Changes to a minibinder for a Strongyloidea EB domain-containing protein

Target sequence: MTCDGGFCRCPNGLVFAGTQCSQSCPIGYIANNRGVCTRGCQGNQIEVGGECLNHAVAGQPCRVQAQCVGGSSCLRGRCACAQGTIFNGSICVYGRGWLSGSPI

Starting minibinder, the first baseline: SKKLIREIRMLKWARRKRKQARIIYRFAKMGLYSKSEIRFLIRWAKKEIRKLKKYAKKFKKLRKYILYVLRLMKKALRALIAA

Computed backbone of the complex, before any changes:
Amino acid sequence: MTCDGGFCRCPNGLVFAGTQCSQSCPIGYIANNRGVCTRGCQGNQIEVGGECLNHAVAGQPCRVQAQCVGGSSCLRGRCACAQGTIFNGSICVYGRGWLSGSPI
Amino acid sequence: SKKLIREIRMLKWARRKRKQARIIYRFAKMGLYSKSEIRFLIRWAKKEIRKLKKYAKKFKKLRKYILYVLRLMKKALRALIAA
Repeated sequence: MTCDGGFCRCPNGLVFAGTQCSQSCPIGYIANNRGVCTRGCQGNQIEVGGECLNHAVAGQPCRVQAQCVGGSSCLRGRCACAQGTIFNGSICVYGRGWLSGSPI
Repeated sequence: SKKLIREIRMLKWARRKRKQARIIYRFAKMGLYSKSEIRFLIRWAKKEIRKLKKYAKKFKKLRKYILYVLRLMKKALRALIAA
């Protein structure tokens, strides 16, 4: 590791894996733009401002629009279905289809 | 047999109404419905309550479950009215 102006970096394109420079980050880590291995977001998460936020379905809390999935949008801190759609337990679906029907 | 098929269809329908009632109750309590959605869901829930009352009388084997779903739908309706 070499230092310049109080900033240290691994030489030769290596990444800093916690204690020493390596060819690649451990499983579950990705190199940032400074070449330091950091915990990557999981598949059910998005990165926003250096923080990993969970995906959310309708009715769940949200901080940003990108968290809301299944046809929902982040409104007043919660994911909400678009007009004409309703949450079916997984995604937003058209209300006329999901609400209709008779057993006989 | 025809009787068994009708009972299976009724159970599937009742299970769907249970899921709908629980979700609608939660969303109504959280204020996630617009005024127009609330009006529509109130009309819809009243119709479903009438159906649940009818089918609870008609399907003796499923009566206890249908009456349980009826209680959930009434709870959802009250939450929609209060919203």

All structures and binding effects described here are predicted by computation, not measured in a laboratory.

1. What do W13A and I24G do in the binder's first helix? Together they are predicted to weaken binding greatly. The binder's W13 hydrogen-bonds to the backbone of target G101 and rests against S102 and P103, while its I24 only grazes target I86 and L99. The variant has no reliable placement on the target. Alanine removes a broad ring and glycine tends to loosen a helix, so either could be responsible. The baseline stays.

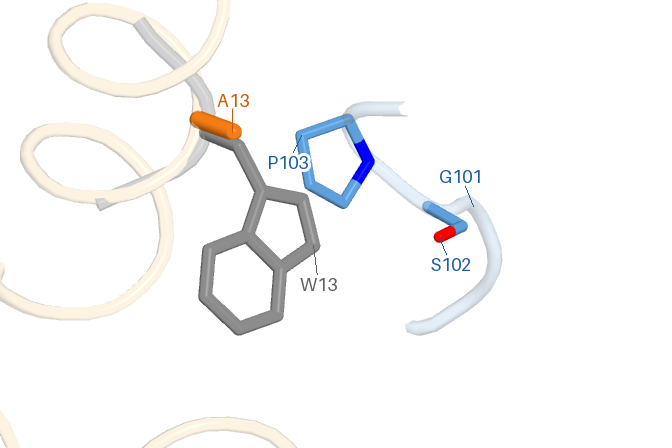
W13A near target G101, S102 and P103, with the variant laid onto the earlier pose, the old side chain in gray, the new one in orange and target residues in blue. In every panel, a dashed line is a polar contact in that particular model; the description keeps to bonds found in a majority of the models.

2. How does the first helix respond to R16K and Q20Y? The pair is predicted to be strongly deleterious and is dropped. In the baseline, R16 hydrogen-bonds to the backbone of target S100, and Q20 lies against target W98 while bonding to its backbone. The variant's position is uncertain. Tyrosine may be too bulky to replace glutamine here, but this variant cannot separate the two changes.

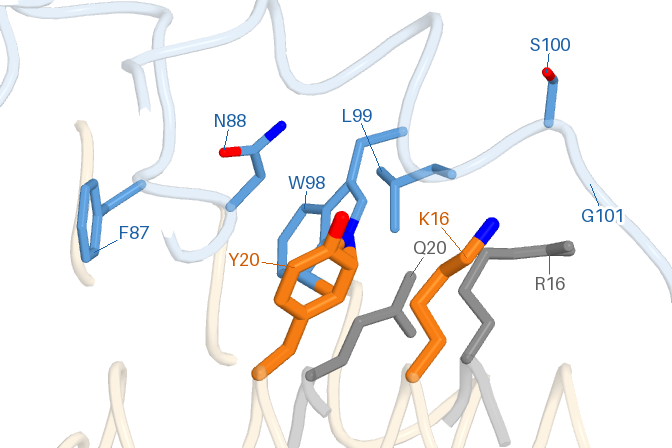
Q20Y and R16K beside target W98, L99, S100 and G101.

3. What about K17S, in the same helix? It is predicted to weaken binding and is not kept. The binder's K17 donates a hydrogen bond to the backbone of target L99. Serine is probably too short to span that gap, though the variant cannot be placed firmly enough to confirm this.

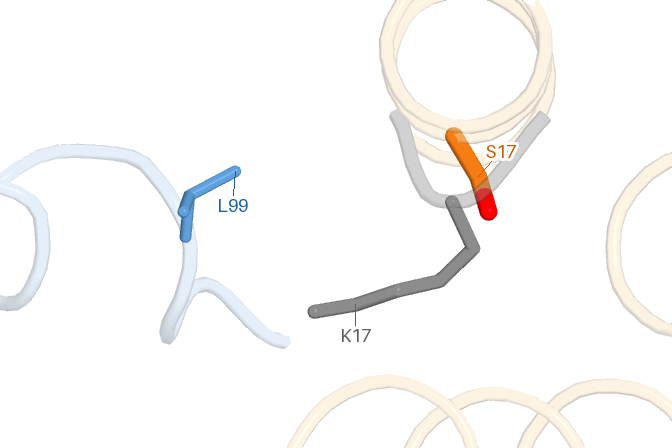
K17S near target L99.

4. What is the effect of Q20E alone? It is predicted to be highly deleterious, so Q20 stays. Glutamate is about the size of glutamine but is negatively charged and lacks the amide that can donate a hydrogen bond to the backbone of target W98. No dependable pose emerges, which suggests that this site needs the donor or tolerates the charge poorly.

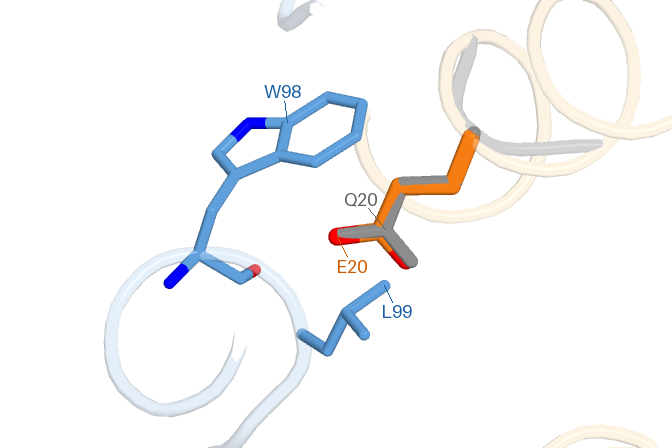
Q20E near target W98 and L99, with the variant laid onto the earlier pose.

5. How does I23V in the first helix fare with E37S in the second? The variant is predicted to weaken binding and is set aside. The binder's I23 touches target N88 and W98, whereas V23 touches F87 and W98. Its E37 skims target Q83, G84 and T85, and S37 skims only T85. Binder Q20 gains contact with target L99, and binder Y33 and L41 with target I86, but binder K19 loses its hydrogen bond to the backbone of target N88. That loss may outweigh the gains.

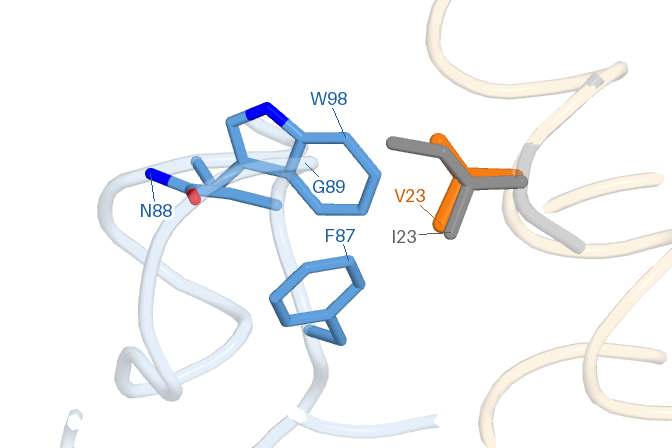
I23V among target F87, N88, G89 and W98.

6. What happens when R16K, I23V and E37T come together? They are predicted to be beneficial, and all three enter the baseline. The binder's K16 trades arginine's bond to target S100 for one to the backbone of W98, and also lies against that residue. Binder V23 moves from target N88 and W98 to F87, T37 brushes target I86, and Q20 adds contact with target L99. Lysine's fit at W98 is a plausible contributor, though no change is isolated. Its tolerance here also points toward Q20Y as the problem in variant 2.

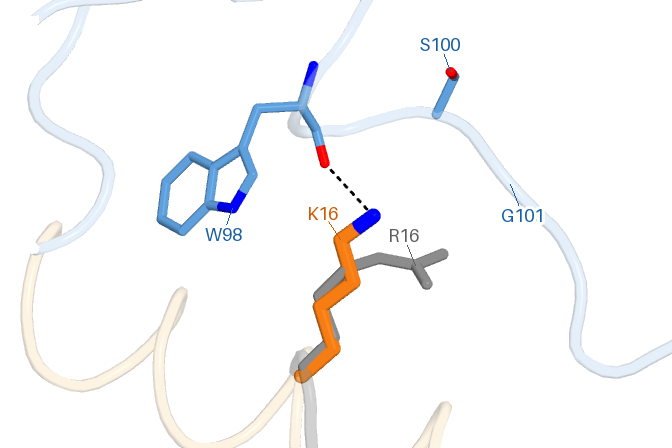
R16K beside target W98, S100 and G101.

7. What follows from F27W in the first helix and W44D in the second? A large weakening of binding is predicted, and neither change is kept. The binder's F27 sits against target A58, G59 and F87, while its W44 covers target L99 and hydrogen-bonds to that residue's backbone. The variant finds no convincing pose. Tryptophan may crowd the site at 27, and aspartate at 44 offers neither a nonpolar surface nor a donor.

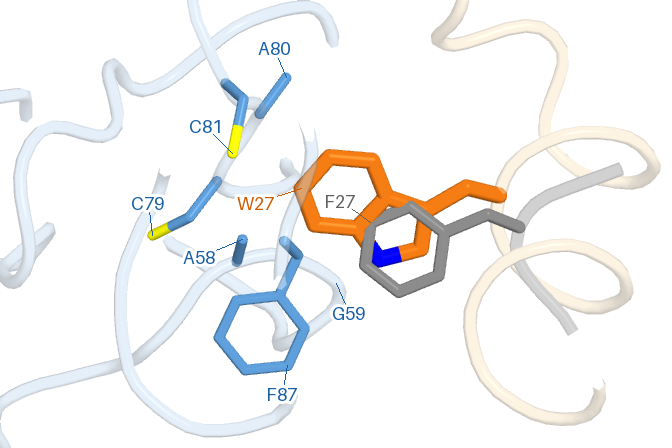
F27W among target A58, G59, C79, A80 and F87.

8. How do K19R and I24P in the first helix combine with Y55R in the second? They are predicted to be strongly deleterious, leaving the baseline as it is. Before the changes, binder K19 bonds to the backbone of target N88, I24 has only glancing contact with target L99, and Y55 leans on target P103. Afterward, the binder's placement is unresolved. A proline in mid-helix is a likely cause, since it breaks the helix's backbone hydrogen bonding, but either arginine could contribute.

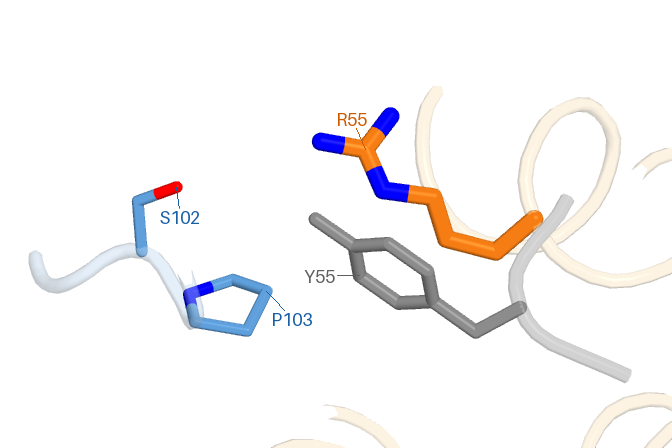
Y55R near target S102 and P103.

9. What does T37D do in the second helix? It is predicted to strengthen binding and is carried forward. Where threonine only brushed target I86, the binder's D37 meets target Q83 and hydrogen-bonds to the backbone of G84. Binder G31 also gains a backbone hydrogen bond to target R76, while binder I24 and L32 reach target I86 and R78, respectively. The original glutamate only skimmed this loop, so aspartate's shorter reach probably matters along with its ability to accept a hydrogen bond.

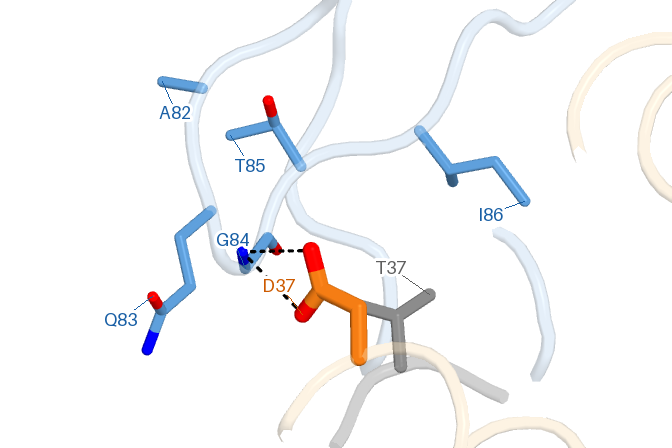
T37D beside target A82, Q83, G84, T85 and I86.

10. And A14L with V23I, both in the first helix? This variant is predicted to be beneficial and becomes the baseline. Neither alanine nor leucine at binder position 14 makes lasting contact with the target. The restored I23 keeps valine's contact with target F87 and adds N88, although binder K19 and I24 lose touch with target W98 and I86, respectively. Isoleucine may fill the site better, or leucine may steady the binder itself, and the credit cannot be divided.

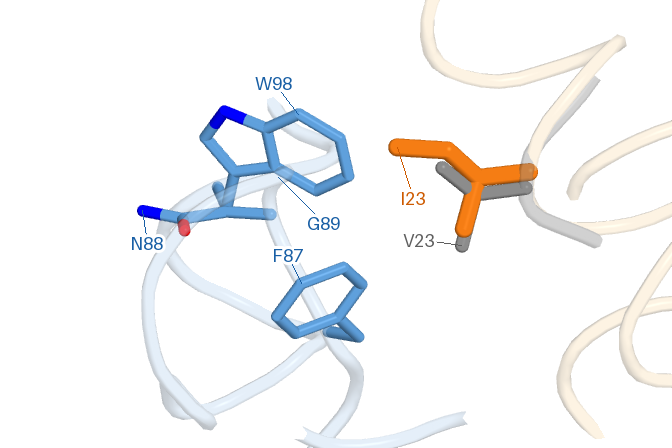
V23I among target F87, N88, G89 and W98.

11. What comes of pairing F27I with Y55S? Binding is predicted to weaken sharply, and the pair is discarded. The changes remove the binder's F27 ring from target A58, G59 and F87, and its Y55 ring from target P103, where the tyrosine also hydrogen-bonds to S102. No trustworthy pose remains. Branched isoleucine and small serine probably cannot supply the same flat surfaces, though their separate costs are unknown.

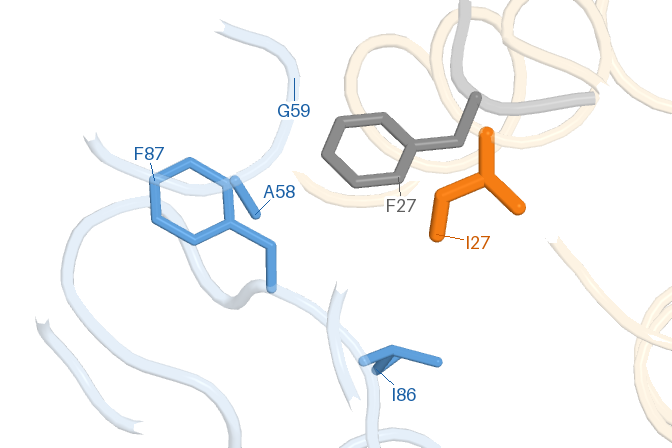
F27I near target A58, G59, I86 and F87.

12. How does F27L fare alongside F59W, a change in a binder loop? The combination is predicted to be highly deleterious and is not adopted. The binder shifts, with L27 touching target F87 and G89 but leaving A58 and G59. Binder W59 fails to keep phenylalanine's contact with target I104. Binder I23 moves from target F87 to W98, I24 also meets W98, and L32 reaches target G59. However, binder K16 no longer rests on target W98, and K19 loses its bond to target N88. Either phenylalanine may help hold the original alignment.

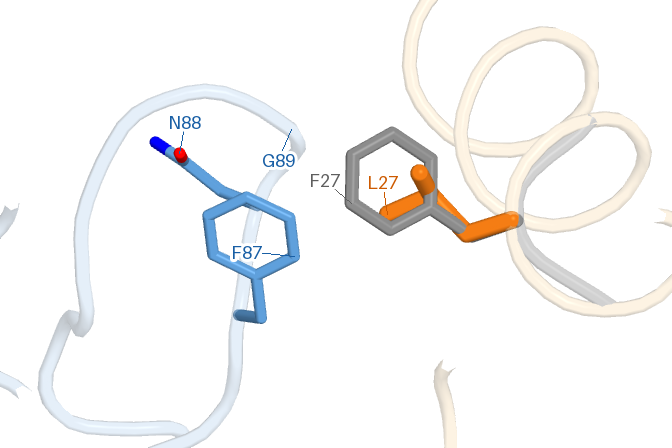
F27L near target F87, N88 and G89, with the old binder laid onto the new pose.

13. What does K17L do in the first helix? It is predicted to be deleterious, so K17 remains. Leucine cannot make lysine's hydrogen bond to the backbone of target L99 and forms no steady contact in its place. Binder W13, one turn away, also loses its bond to target G101. Together with K17S, this suggests that the position needs both length and a donor at the tip.

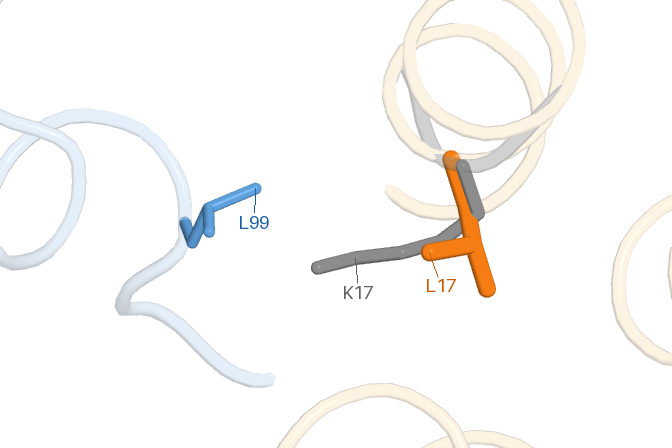
K17L near target L99.

14. What is the result of R26L and M30F in the first helix with S36T in the second? The three are predicted to weaken binding and are left behind. The binder's L26 gives up arginine's faint contact with target G59 and F87, while F30 lies against target R78 as methionine did. Binder T36 still touches target Q83 but lacks serine's hydrogen bond to it. That missing bond is one possible explanation, though none of these changes is tested alone.

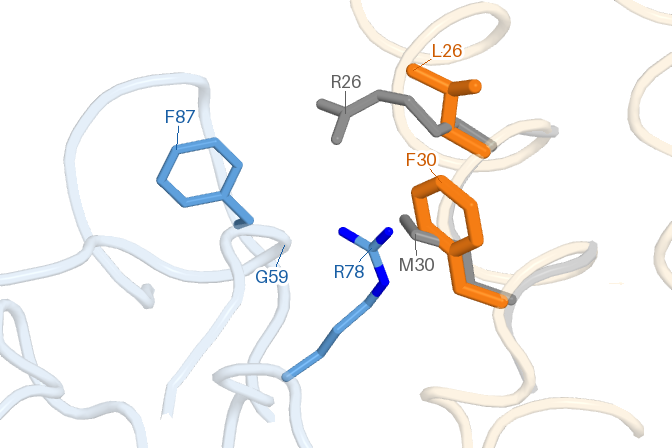
M30F and R26L near target G59, R78 and F87.

15. How does the second helix take L41F and W44Y? They are predicted to weaken binding greatly, and the baseline holds. The binder's F41 presses against target I86 and L99, where leucine only grazed L99. Its Y44 retains contact with target L99 but loses tryptophan's hydrogen bond to the backbone. Binder Q20 also loses contact with target L99, and both S36's bond to target Q83 and D37's contact with it disappear. The added nonpolar contact apparently cannot make up for these losses.

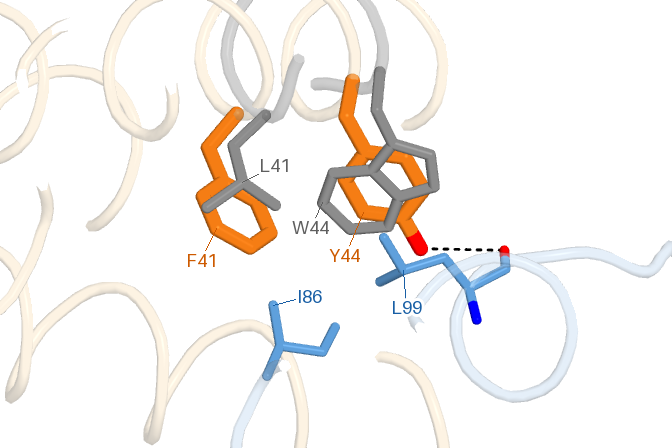
W44Y and L41F beside target I86 and L99.

16. What about Q20L and R26F in the first helix, plus L32Y in the loop after it? The set is predicted to be strongly deleterious and is dropped. In the baseline, Q20 touches target W98 and L99 and bonds to the W98 backbone, R26 skims target G59 and F87, and L32 rests on target A80. The variant cannot be placed with confidence. Leucine at 20 lacks a donor, which fits the reading of Q20E, but the new rings may also interfere.

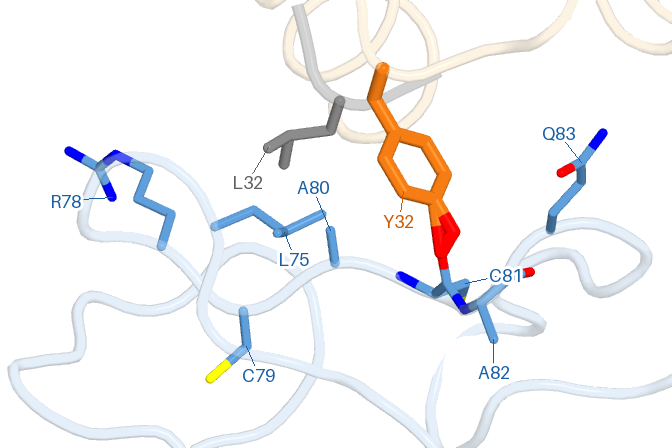
L32Y near target R78, C79, A80, C81 and A82.

17. What does F27Y do on its own? It is predicted to weaken binding substantially, so F27 stays. The binder's Y27 keeps the contacts with target A58, G59 and F87 and adds hydrogen bonds to the backbones of A58 and G59, while binder G31 loses its bond to target R76. These contacts do not readily explain so large an effect. Burying the hydroxyl may cost more than its bonds return, or may nudge the neighboring binder loop.

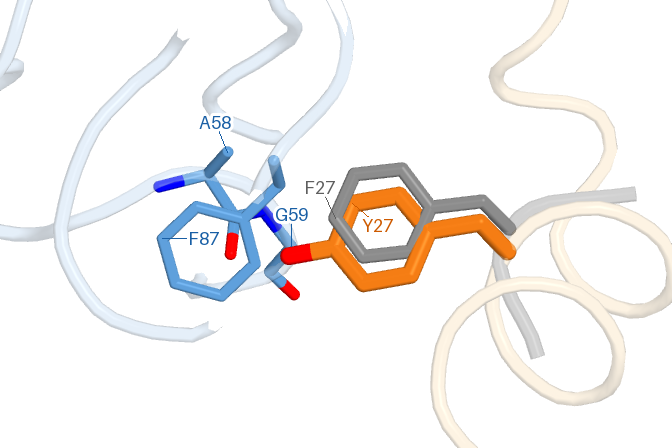
F27Y beside target A58, G59 and F87.

18. How do R9K and I23T affect the first helix's fit? Together they are predicted to be deleterious, and neither is retained. The binder's K9 grazes target P103 just as arginine did. Its T23 keeps contact with target F87 but loses N88, while binder S34 gains contact with target Q83. The smaller, more polar threonine is the likelier cause, although it is not isolated.

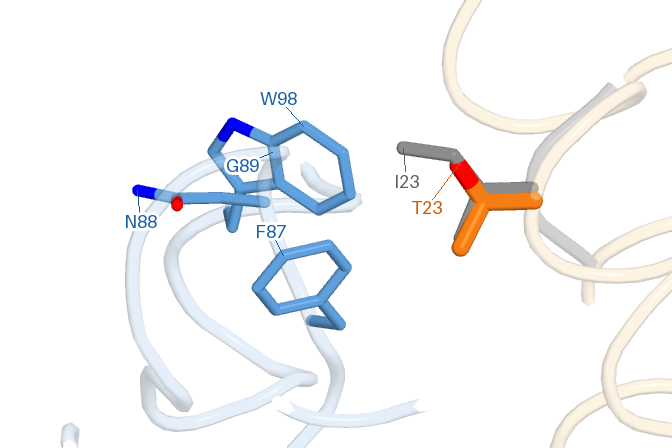
I23T among target F87, N88, G89 and W98.

Which design is best overall? It is variant 10, which differs from the start by A14L, R16K and E37D. It is predicted to bind far more strongly than the starting minibinder, and its modelled interface is confident.

Final sequence: SKKLIREIRMLKWLRKKRKQARIIYRFAKMGLYSKSDIRFLIRWAKKEIRKLKKYAKKFKKLRKYILYVLRLMKKALRALIAA

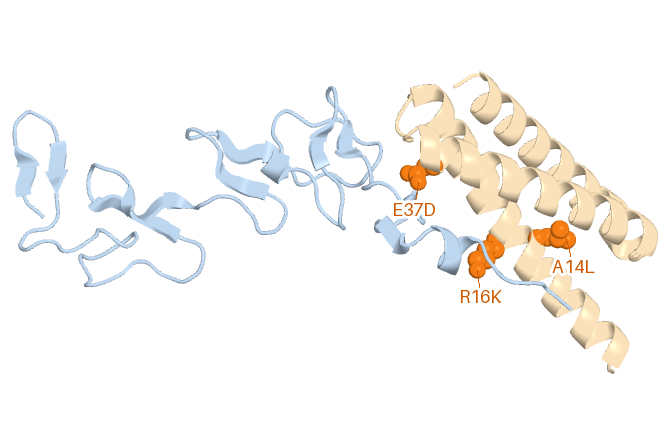
The whole final complex, with the target in pale blue, the binder in pale orange and the side chains that differ from the start as orange spheres.

What does this target want from a binder? The predictions favor side chains that hydrogen-bond to its backbone, especially from W98 to G101. Binder K16 and Q20 reach target W98, K17 and W44 reach L99, and W13 reaches G101, while K19 bonds to N88. The evidence is clearest for a long donor at 17 and a neutral amide at 20. At the target's Q83 and G84 loop, the predictions favor a short acceptor, binder D37, with S36 alongside.

Nonpolar contacts complete the modelled interface. Binder M10, W13 and Y55 gather around target P103, F40 and W44 cover target L99, and F59 meets target I104. Binder I23 lies against target F87 and N88, and F27 against A58, G59 and F87, with M30, G31 and L32 holding target R78, R76 and A80, respectively. Every variant replacing F27 is predicted to be much weaker, though only tyrosine is tested alone.

The predictions argue against removing the backbone-bonding donors, trading the interface rings for small or charged residues and, less directly, putting glycine or proline in the first helix. They also caution against judging a change by its added contacts, since new ones can come at the expense of others nearby.